# A minibinder on the helical face of a plasmid stabilization system protein

The binder covered a largely helical surface of its target, a plasmid stabilization system protein from candidate phyla bacteria, where aromatic and aliphatic side chains lay among charged ones. The 88-residue binder met it with an N-terminal loop and its first and third helices. All structures and outcomes here were computed, and none was confirmed by experiment.

Target sequence: MELRFRESAVVDVRTFVTSYIEGFFELYSDTGIWSEDAILQNVFSNGEKLFRDLYDAIEMQLSGSRVLGRKKLDRGWYECRFRSGTRLIIVYYSEDKKARIRWIESMHIERKPIIF

Starting binder sequence: MRFEEISADYLFEIFERLAKRILKRKGIPFDFSFLEGDGSAEDLSPRAIELLRNLIEAAEVLAEFAARTGNASRFESFIEELERFLRR

Predicted starting complex, target first:
């Protein structure tokens, strides 16, 4: 099925990635150990990788005709819990079977401490 | 919206916010309005010029990522404007 994101799910992804990037930036900037160019290069490289890893995990779990381990919720929504590496991801979605679209309605992406 | 479009559309916003924060922390009043004025890189310290070049490098990496979805234009415009400013 084709995956599409509702505006609320778009905000969830953007909020998570923004928080990760800004948290990483603040951690290294506050320590004074790293130069600005080293911080800059790492922040954006890690942000790009984070986006790619999220996309791959979501597509792997939700793009097929079947979603293993899903939990049915009220109002025709489903919950799917899975991991991308060690990071827990919870996706809430609905299906438009006539259009063959799986609408990602909202997401929770586990926040982890940034440790280097 | 497709996932690729999500990532491409907003990375420039994050980049711009972080760039402004870095410049503010260094005491550089670079609010991108300098790009429209008749100021020049000669008014900046060598360290400020180096920082602006590092921002160009970061923008080039992000432009490459955004190009996968045809959304590199904001990064490319930023790179062009800043490079022009640095050459003046």
């Amino acid at each position: 099925m084709e995956l599409r994101f509702r505006e609320s799910a778009v905000v969830d992804v953007r909020t998570f990635v923004t928080s990760y990037i800004e948290g990483f930036f603040e951690l290294y900037s506050d320590t004074g150990i790293w130069s600005e160019d080293a911080i800059l290069q790492n922040v954006f490289s890690n942000g790009e990788k984070l986006f790619r890893d999220l996309y791959d995990a979501i597509e792997m779990q939700l793009s097929g005709s079947r979603v293993l381990g899903r939990k049915k919720l009220d109002r025709g929504w489903y919950e799917c819990r899975f991991r991308s590496g060690t990071r827990l991801i919870i996706v809430y979605y609905s299906e438009d079977k006539k259009a063959r679209i799986r609408w990602i309605e909202s997401m929770h992406i586990e926040r982890k401490p940034i440790i280097f | 919206m497709r996932f690729e479009e999500i990532s491409a559309d907003y990375l420039f916003e994050i980049f711009e916010r972080l760039a402004k924060r870095i410049l503010k922390r260094k005491g550089i009043p670079f609010d991108f309005s300098f790009l429209e004025g008749d100021g020049s890189a000669e008014d900046l310290s060598p360290r400020a010029i180096e920082l602006l070049r590092n921002l160009i490098e970061a923008a080039e990496v992000l432009a490459e990522f955004a190009a996968r979805t045809g959304n590199a234009s904001r990064f490319e415009s930023f790179i062009e404007e800043l490079e022009r400013f640095l050459r003046r």

Each step mutated the working design, meaning the best binder up to that point.

## The N-terminal loop and first helix

Step 1, p.Phe3Leu, replaced a loop ring lying among target Phe5, Val13, Phe51, Leu54 and Tyr55. The variant was predicted to underperform the working design and was dropped. It could not be placed reliably, so the starting interface may have depended on the larger side chain.

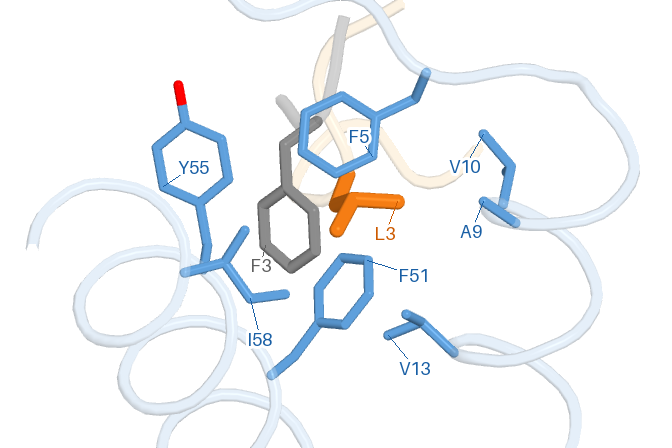
The p.Phe3Leu site, with the old side chain gray, the new one orange and target residues, including Phe5, Phe51 and Tyr55, blue. Dashes in these pictures mark polar contacts in a single prediction; the text goes by what most predictions agree on, which may be fewer bonds.

Step 2 was p.Ile6Val/p.Ser7Lys. Binder Ile6 had touched target Phe5, Val10 and Arg14, and binder Ser7 target Phe51. The variant was expected to bind worse and was set aside. Its pose was uncertain, and neither mutation could be blamed alone.

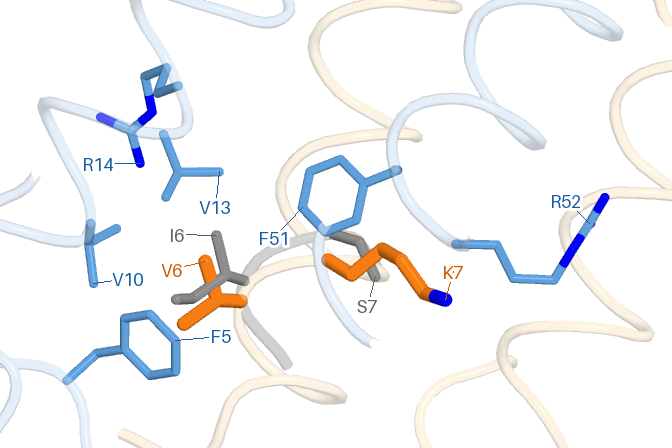
Mutations p.Ile6Val/p.Ser7Lys with target Phe5, Val10, Arg14 and Phe51.

Step 3, p.Ile6Val/p.Ile14Ala, paired the same loop mutation with truncation of a first-helix residue resting on target Thr18 and Ile21. The modelled interaction suffered, and both were discarded. No dependable pose emerged, perhaps because both mutations removed nonpolar surface.

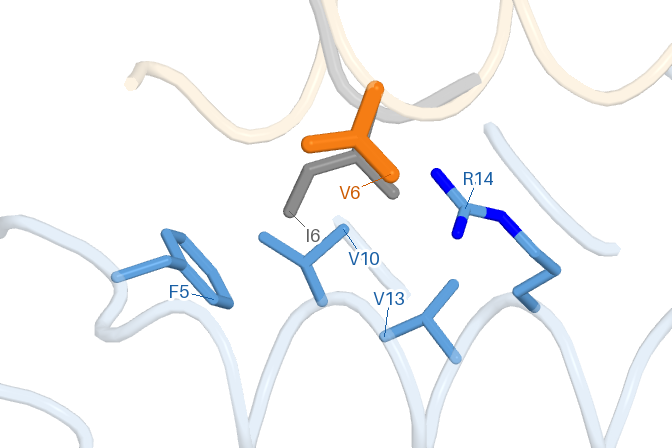
Mutation p.Ile6Val with target Phe5, Val10, Val13 and Arg14.

Step 4, p.Glu4Lys, reversed the charge of a loop residue that grazed target Tyr55. It underperformed the working design in prediction and was dropped. With the pose unresolved, no contacts explained the loss.

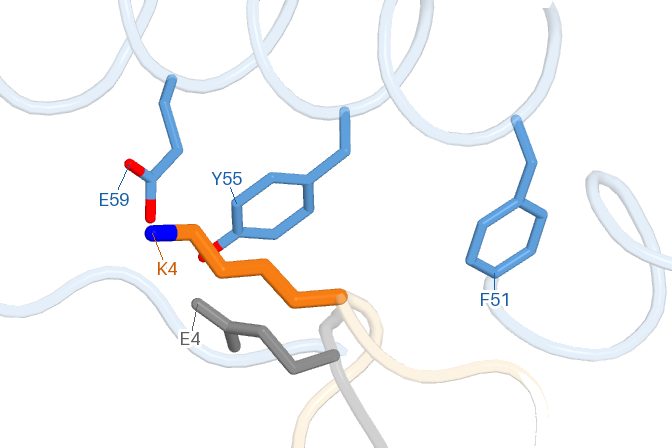
Mutation p.Glu4Lys with target Phe51, Tyr55 and Glu59.

Step 5, p.Phe3Asp/p.Lys26Phe, removed the loop's phenyl ring and a first-helix salt bridge to target Glu36. The variant was predicted to bind worse and was not kept. Its placement was unreliable. A carboxylate in a hydrophobic patch and a lost ion pair were both plausible costs.

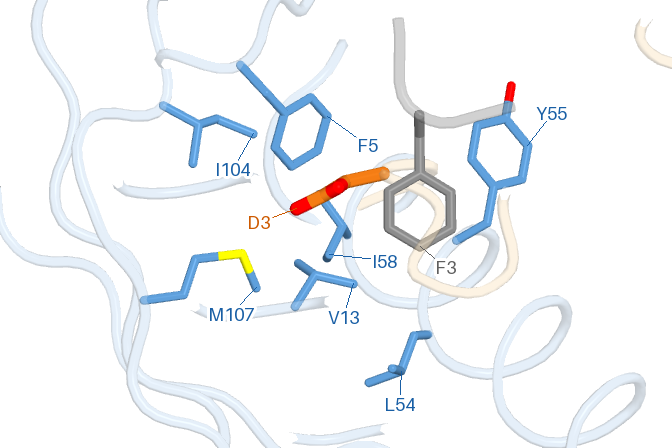
Mutation p.Phe3Asp, laid onto the earlier design's pose, with target Phe5, Val13, Leu54 and Tyr55.

## The third helix and the target's acidic residues

Step 6 was p.Asn54Gln/p.Glu57Arg. In the third helix, Asn54 had leaned on target Asp37, while Glu57 brushed target Gln41. The computed interaction benefited, and the pair entered the working design. Binder Gln54 hydrogen-bonded to the backbone of target Glu36, and binder Arg57 formed a salt bridge with target Asp37. Longer reach and complementary charge probably suited this acidic spot, although their shares were not separated.

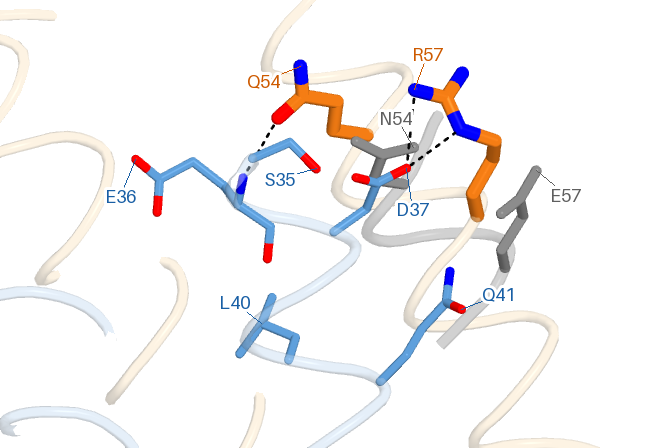
Mutations p.Asn54Gln/p.Glu57Arg with target Glu36, Asp37 and Gln41.

Step 7 was p.Glu4Phe/p.Leu55Phe/p.Thr69Tyr. Binder Glu4 and Leu55 had only skimmed target Tyr55 and Leu40, respectively, and binder Thr69 had no lasting partner. The set was predicted to outperform the working design and was carried forward. Binder Phe4 lay against target Phe51 and Tyr55, binder Phe55 met target Leu40, and binder Tyr69 hydrogen-bonded to target Glu48. Together, the filled-out contacts apparently outweighed a lost backbone hydrogen bond between binder Met1 and target Phe5.

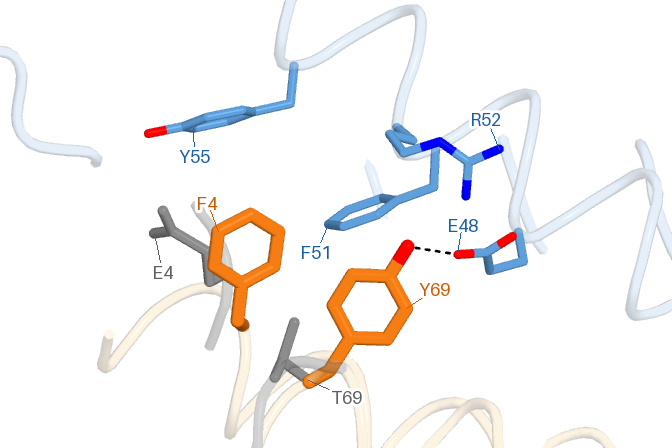
Mutations p.Glu4Phe/p.Thr69Tyr with target Glu48, Phe51 and Tyr55.

## The hydrophobic centre and its flanks

Step 8, p.Ile14Tyr, enlarged a first-helix side chain nestled against target Thr18, Ile21 and Phe44. The variant was expected to bind worse and was dropped. Tyrosine added a hydrogen bond to target Glu22, but binder Arg17 lost its salt bridge to that residue, and binder Tyr10 its bond to the backbone of target Arg14. The ring probably displaced useful neighbouring interactions.

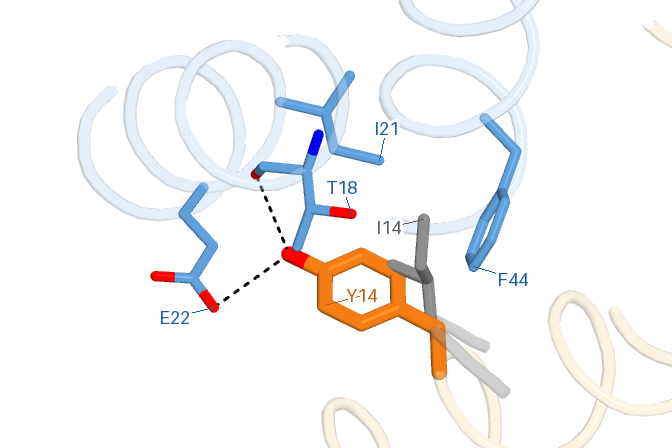
Mutation p.Ile14Tyr with target Thr18, Ile21, Glu22 and Phe44.

Step 9, p.Leu11Phe, changed a first-helix residue touching target Phe44. The predicted interaction benefited, and the mutation was kept. The ring retained that contact and reached target Ile21, likely filling the nonpolar space more completely, although binder Arg25 lost a hydrogen bond to target Ser29.

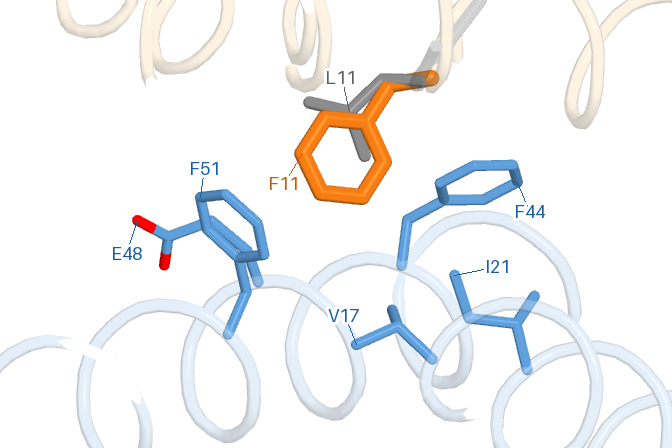
Mutation p.Leu11Phe with target Ile21, Phe44 and Phe51.

Step 10, p.Ile22Val, trimmed a first-helix residue contacting target Phe25, Glu36 and Leu40. It roughly matched the working design in prediction, so isoleucine stayed. Valine no longer reached target Leu40, suggesting that this particular contact contributed little.

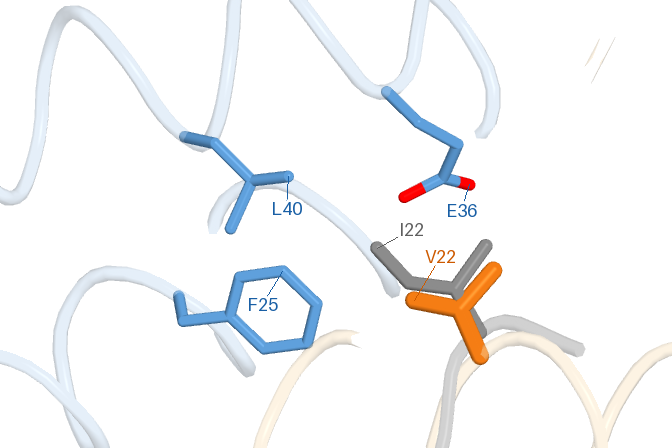
Mutation p.Ile22Val with target Phe25, Glu36 and Leu40.

Step 11, p.Leu51Lys, put a charge where a third-helix leucine had rested on target Glu36. The variant was predicted to bind far worse and was rejected. Lysine formed a salt bridge with that glutamate, but binder Lys26 stopped packing there, and binder Gln54 lost its hydrogen bonds to the backbone of target Glu36 and Asp37. The new ion pair seemed a poor exchange for that arrangement.

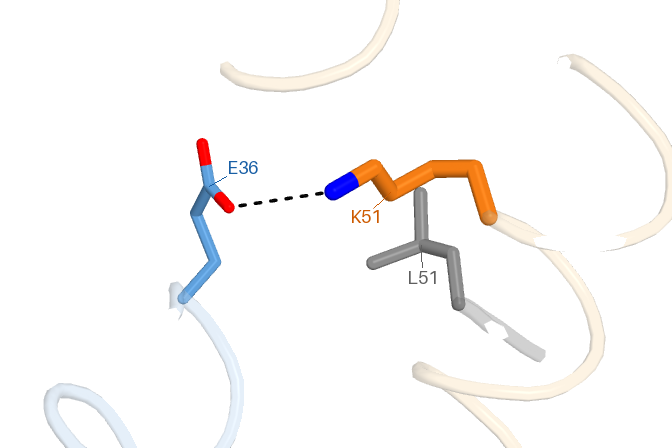
Mutation p.Leu51Lys with target Glu36.

Step 12, p.Phe3Ile, replaced the loop ring, by then against target Phe5, Val10, Val13, Phe51 and Tyr55. The modelled interaction was essentially unaffected, and phenylalanine stayed. Isoleucine touched only target Phe5 and Val10, so contacts gained since the start may have made the ring less necessary.

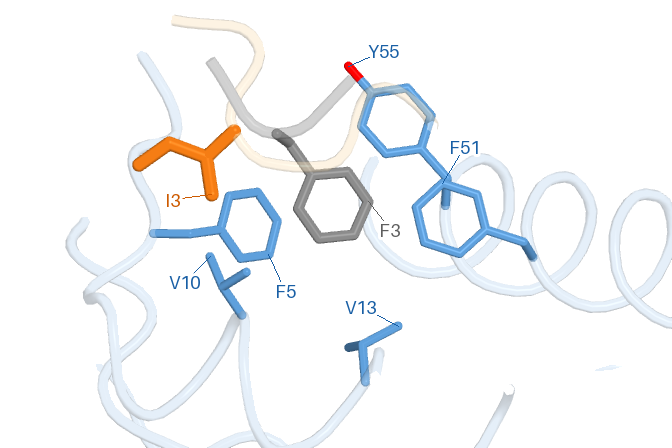
Mutation p.Phe3Ile with target Phe5, Val10, Phe51 and Tyr55.

Step 13, p.Phe15Arg, exchanged a first-helix ring lying on target Phe44. It was computed to underperform the working design by a wide margin and was discarded. No trustworthy pose remained, plausibly because a charged group is costly to bury in the hydrophobic centre.

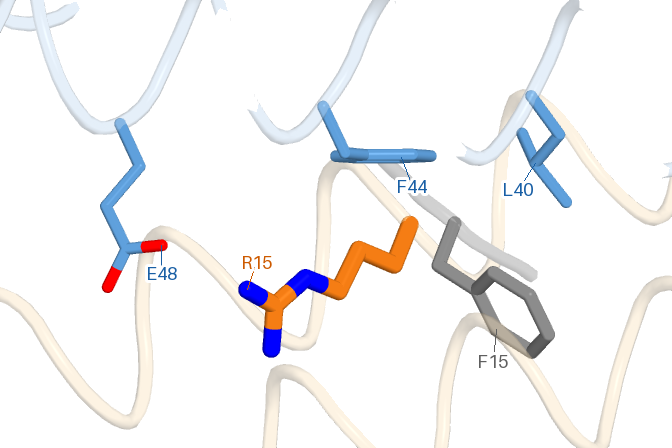
Mutation p.Phe15Arg with target Leu40, Phe44 and Glu48.

Step 14, p.Ile14Leu, moved the branch point of the side chain against target Thr18, Ile21 and Phe44. The variant was predicted to bind better and became the working design. Leucine kept the same partners, while binder Phe65 and Tyr69 lost contact with target Phe44 and Phe51, respectively. The contacts did not explain the gain.

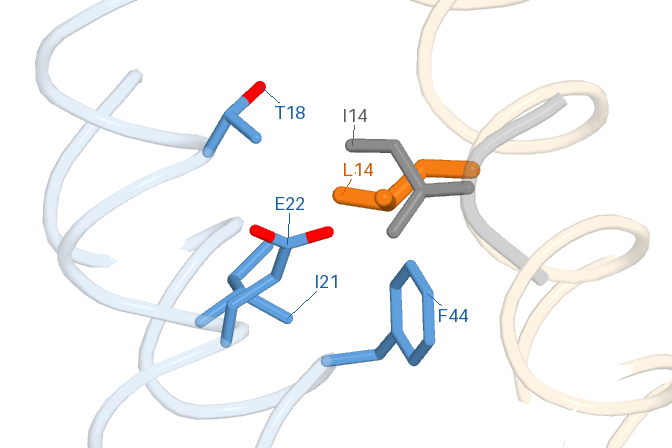
Mutation p.Ile14Leu with target Thr18, Ile21 and Phe44.

## From the aromatic patch to the acidic edge

Step 15 was p.Phe4Leu/p.Ile6Gly. Binder Phe4 had covered target Phe51 and Tyr55, and the backbone of binder Ile6 had hydrogen-bonded to target Arg14. The computed interaction benefited, and both mutations were kept. Leucine held the same aromatic partners, glycine scarcely met target Arg14, and binder Tyr69 shifted from target Arg52 to Phe51. A more flexible loop may have settled better, but neither mutation was tested alone.

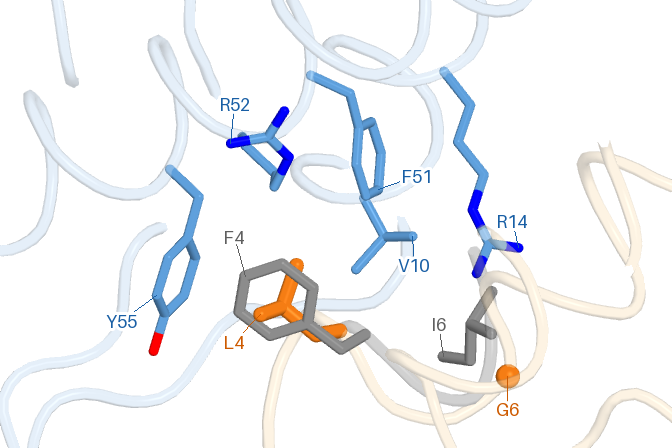
Mutations p.Phe4Leu/p.Ile6Gly with target Arg14, Phe51 and Tyr55.

Step 16 was p.Tyr10Trp/p.Phe15Val/p.Gln54Asn. Binder Tyr10 had hydrogen-bonded to target Thr18 and the Arg14 backbone, binder Phe15 had touched target Phe44, and binder Gln54 had bonded to the backbone of target Glu36 and Asp37. The set was predicted to greatly underperform the working design and was dropped. It gave no reliable pose. Losing the hydroxyl, the central ring and some amide reach could each have contributed.

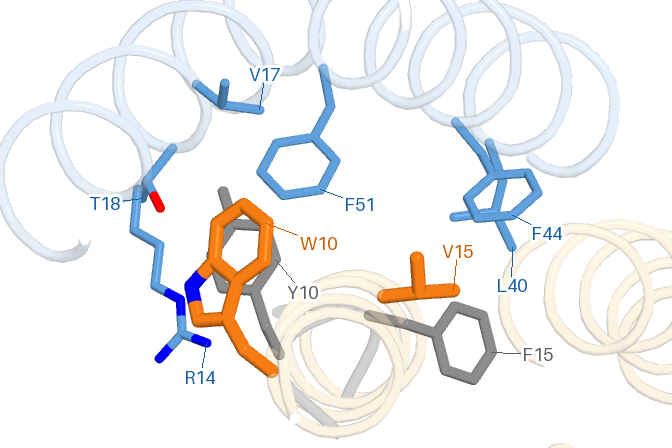
Mutations p.Tyr10Trp/p.Phe15Val with target Arg14, Thr18 and Phe44.

Step 17, p.Leu14Ile/p.Gln54Asn, reverted the leucine on target Thr18, Ile21 and Phe44 and the glutamine at target Glu36 and Asp37. The variant was expected to bind worse, leaving the working design unchanged. Isoleucine kept leucine's partners, but binder Leu18 left target Phe44. Asparagine hydrogen-bonded to target Glu36 without the former backbone bonds, probably being too short. Either reversion could have mattered.

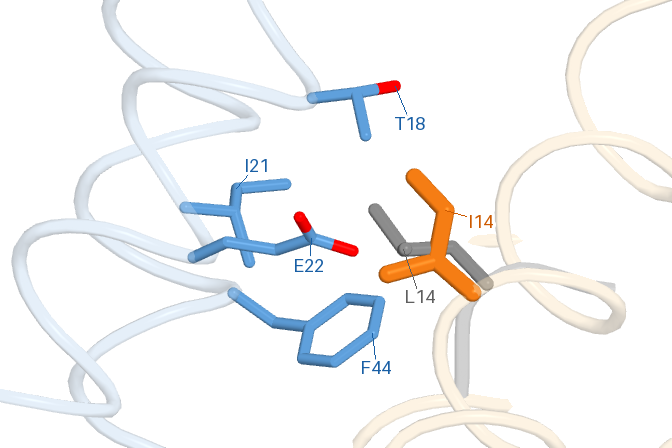
Mutation p.Leu14Ile with target Thr18, Ile21 and Phe44.

Step 18 repeated p.Phe3Leu, with the ring still against target Phe5, Val10, Val13, Phe51 and Tyr55. The predicted interaction was about unchanged, and phenylalanine stayed. Leucine kept all those partners. The contrast with step 1 suggested that an interface better supported elsewhere could tolerate a smaller hydrophobe here.

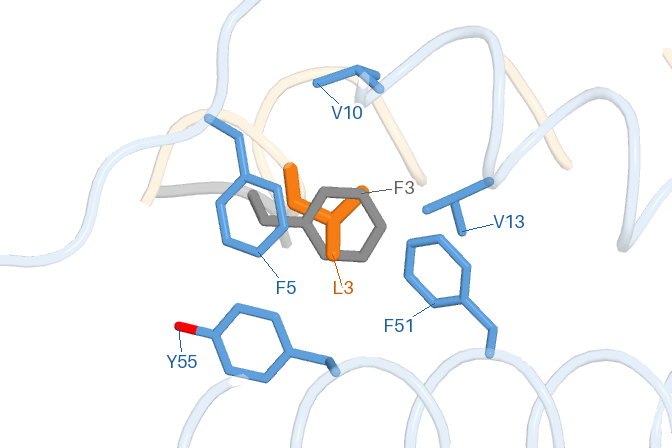
Mutation p.Phe3Leu with target Phe5, Val13, Phe51 and Tyr55.

Step 19 was p.Leu4Glu/p.Gln54Ser/p.Leu62His. Binder Leu4 had touched target Phe51 and Tyr55, binder Gln54 the target backbone at Glu36 and Asp37, and binder Leu62 target Phe44. The set underperformed the working design in prediction and was dropped. Histidine hydrogen-bonded to target Glu48 and the Leu40 backbone, but glutamate found no stable partner, serine lacked glutamine's backbone bonds, and binder Arg68 lost its salt bridge to target Glu48. These losses likely outweighed the additions.

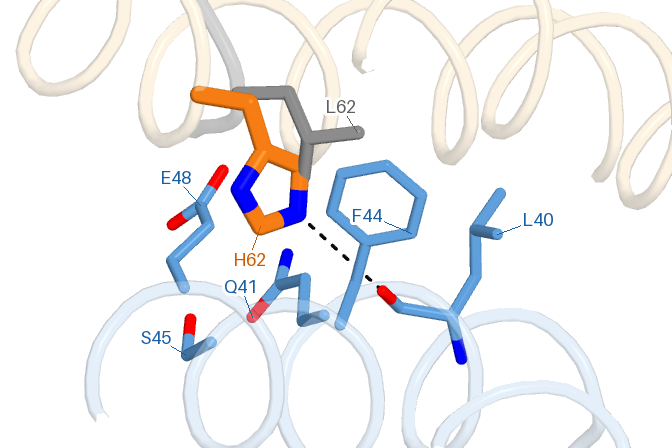
Mutation p.Leu62His with target Leu40, Phe44 and Glu48.

## The whole interface

The best design was the one from step 15, predicted to bind far better than the start. It carried p.Glu4Leu/p.Ile6Gly/p.Leu11Phe/p.Ile14Leu/p.Asn54Gln/p.Leu55Phe/p.Glu57Arg/p.Thr69Tyr.

Final binder sequence: MRFLEGSADYFFELFERLAKRILKRKGIPFDFSFLEGDGSAEDLSPRAIELLRQFIRAAEVLAEFAARYGNASRFESFIEELERFLRR

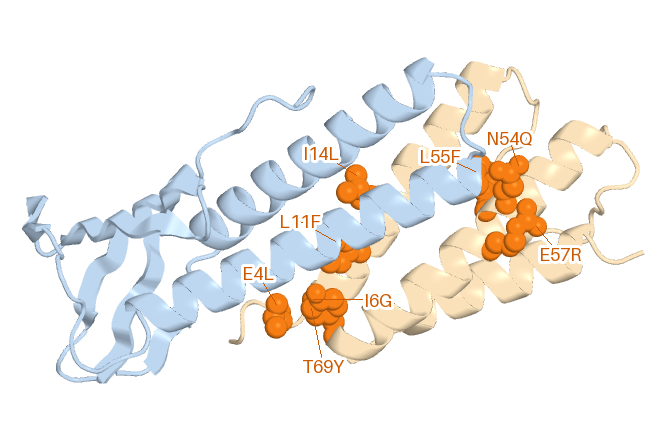
The final complex, with the target pale blue, the binder pale orange and side chains differing from the start as orange spheres.

The predictions favored a hydrophobic centre around target Ile21 and Phe44, built from binder Phe11, Leu14 and Phe15. Against target Phe51 and Tyr55, they favored nonpolar residues at binder positions 3 and 4, where rings were dispensable in the later designs. Binder Phe55 and Gly6 came in with favorable sets, but their individual worth remained unknown.

Around this core, the favored designs had polar side chains with enough reach: binder Gln54 to the target backbone at Glu36 and Asp37, binder Arg57 to target Asp37, and binder Tyr10 and Tyr69 to target Thr18 and Glu48, respectively. The predictions disfavored arginine at binder position 15, lysine at 4 or 51, tyrosine at 14, and sets that shortened position 54. A new salt bridge or hydrogen bond was not favored where it cost established polar contacts beside it.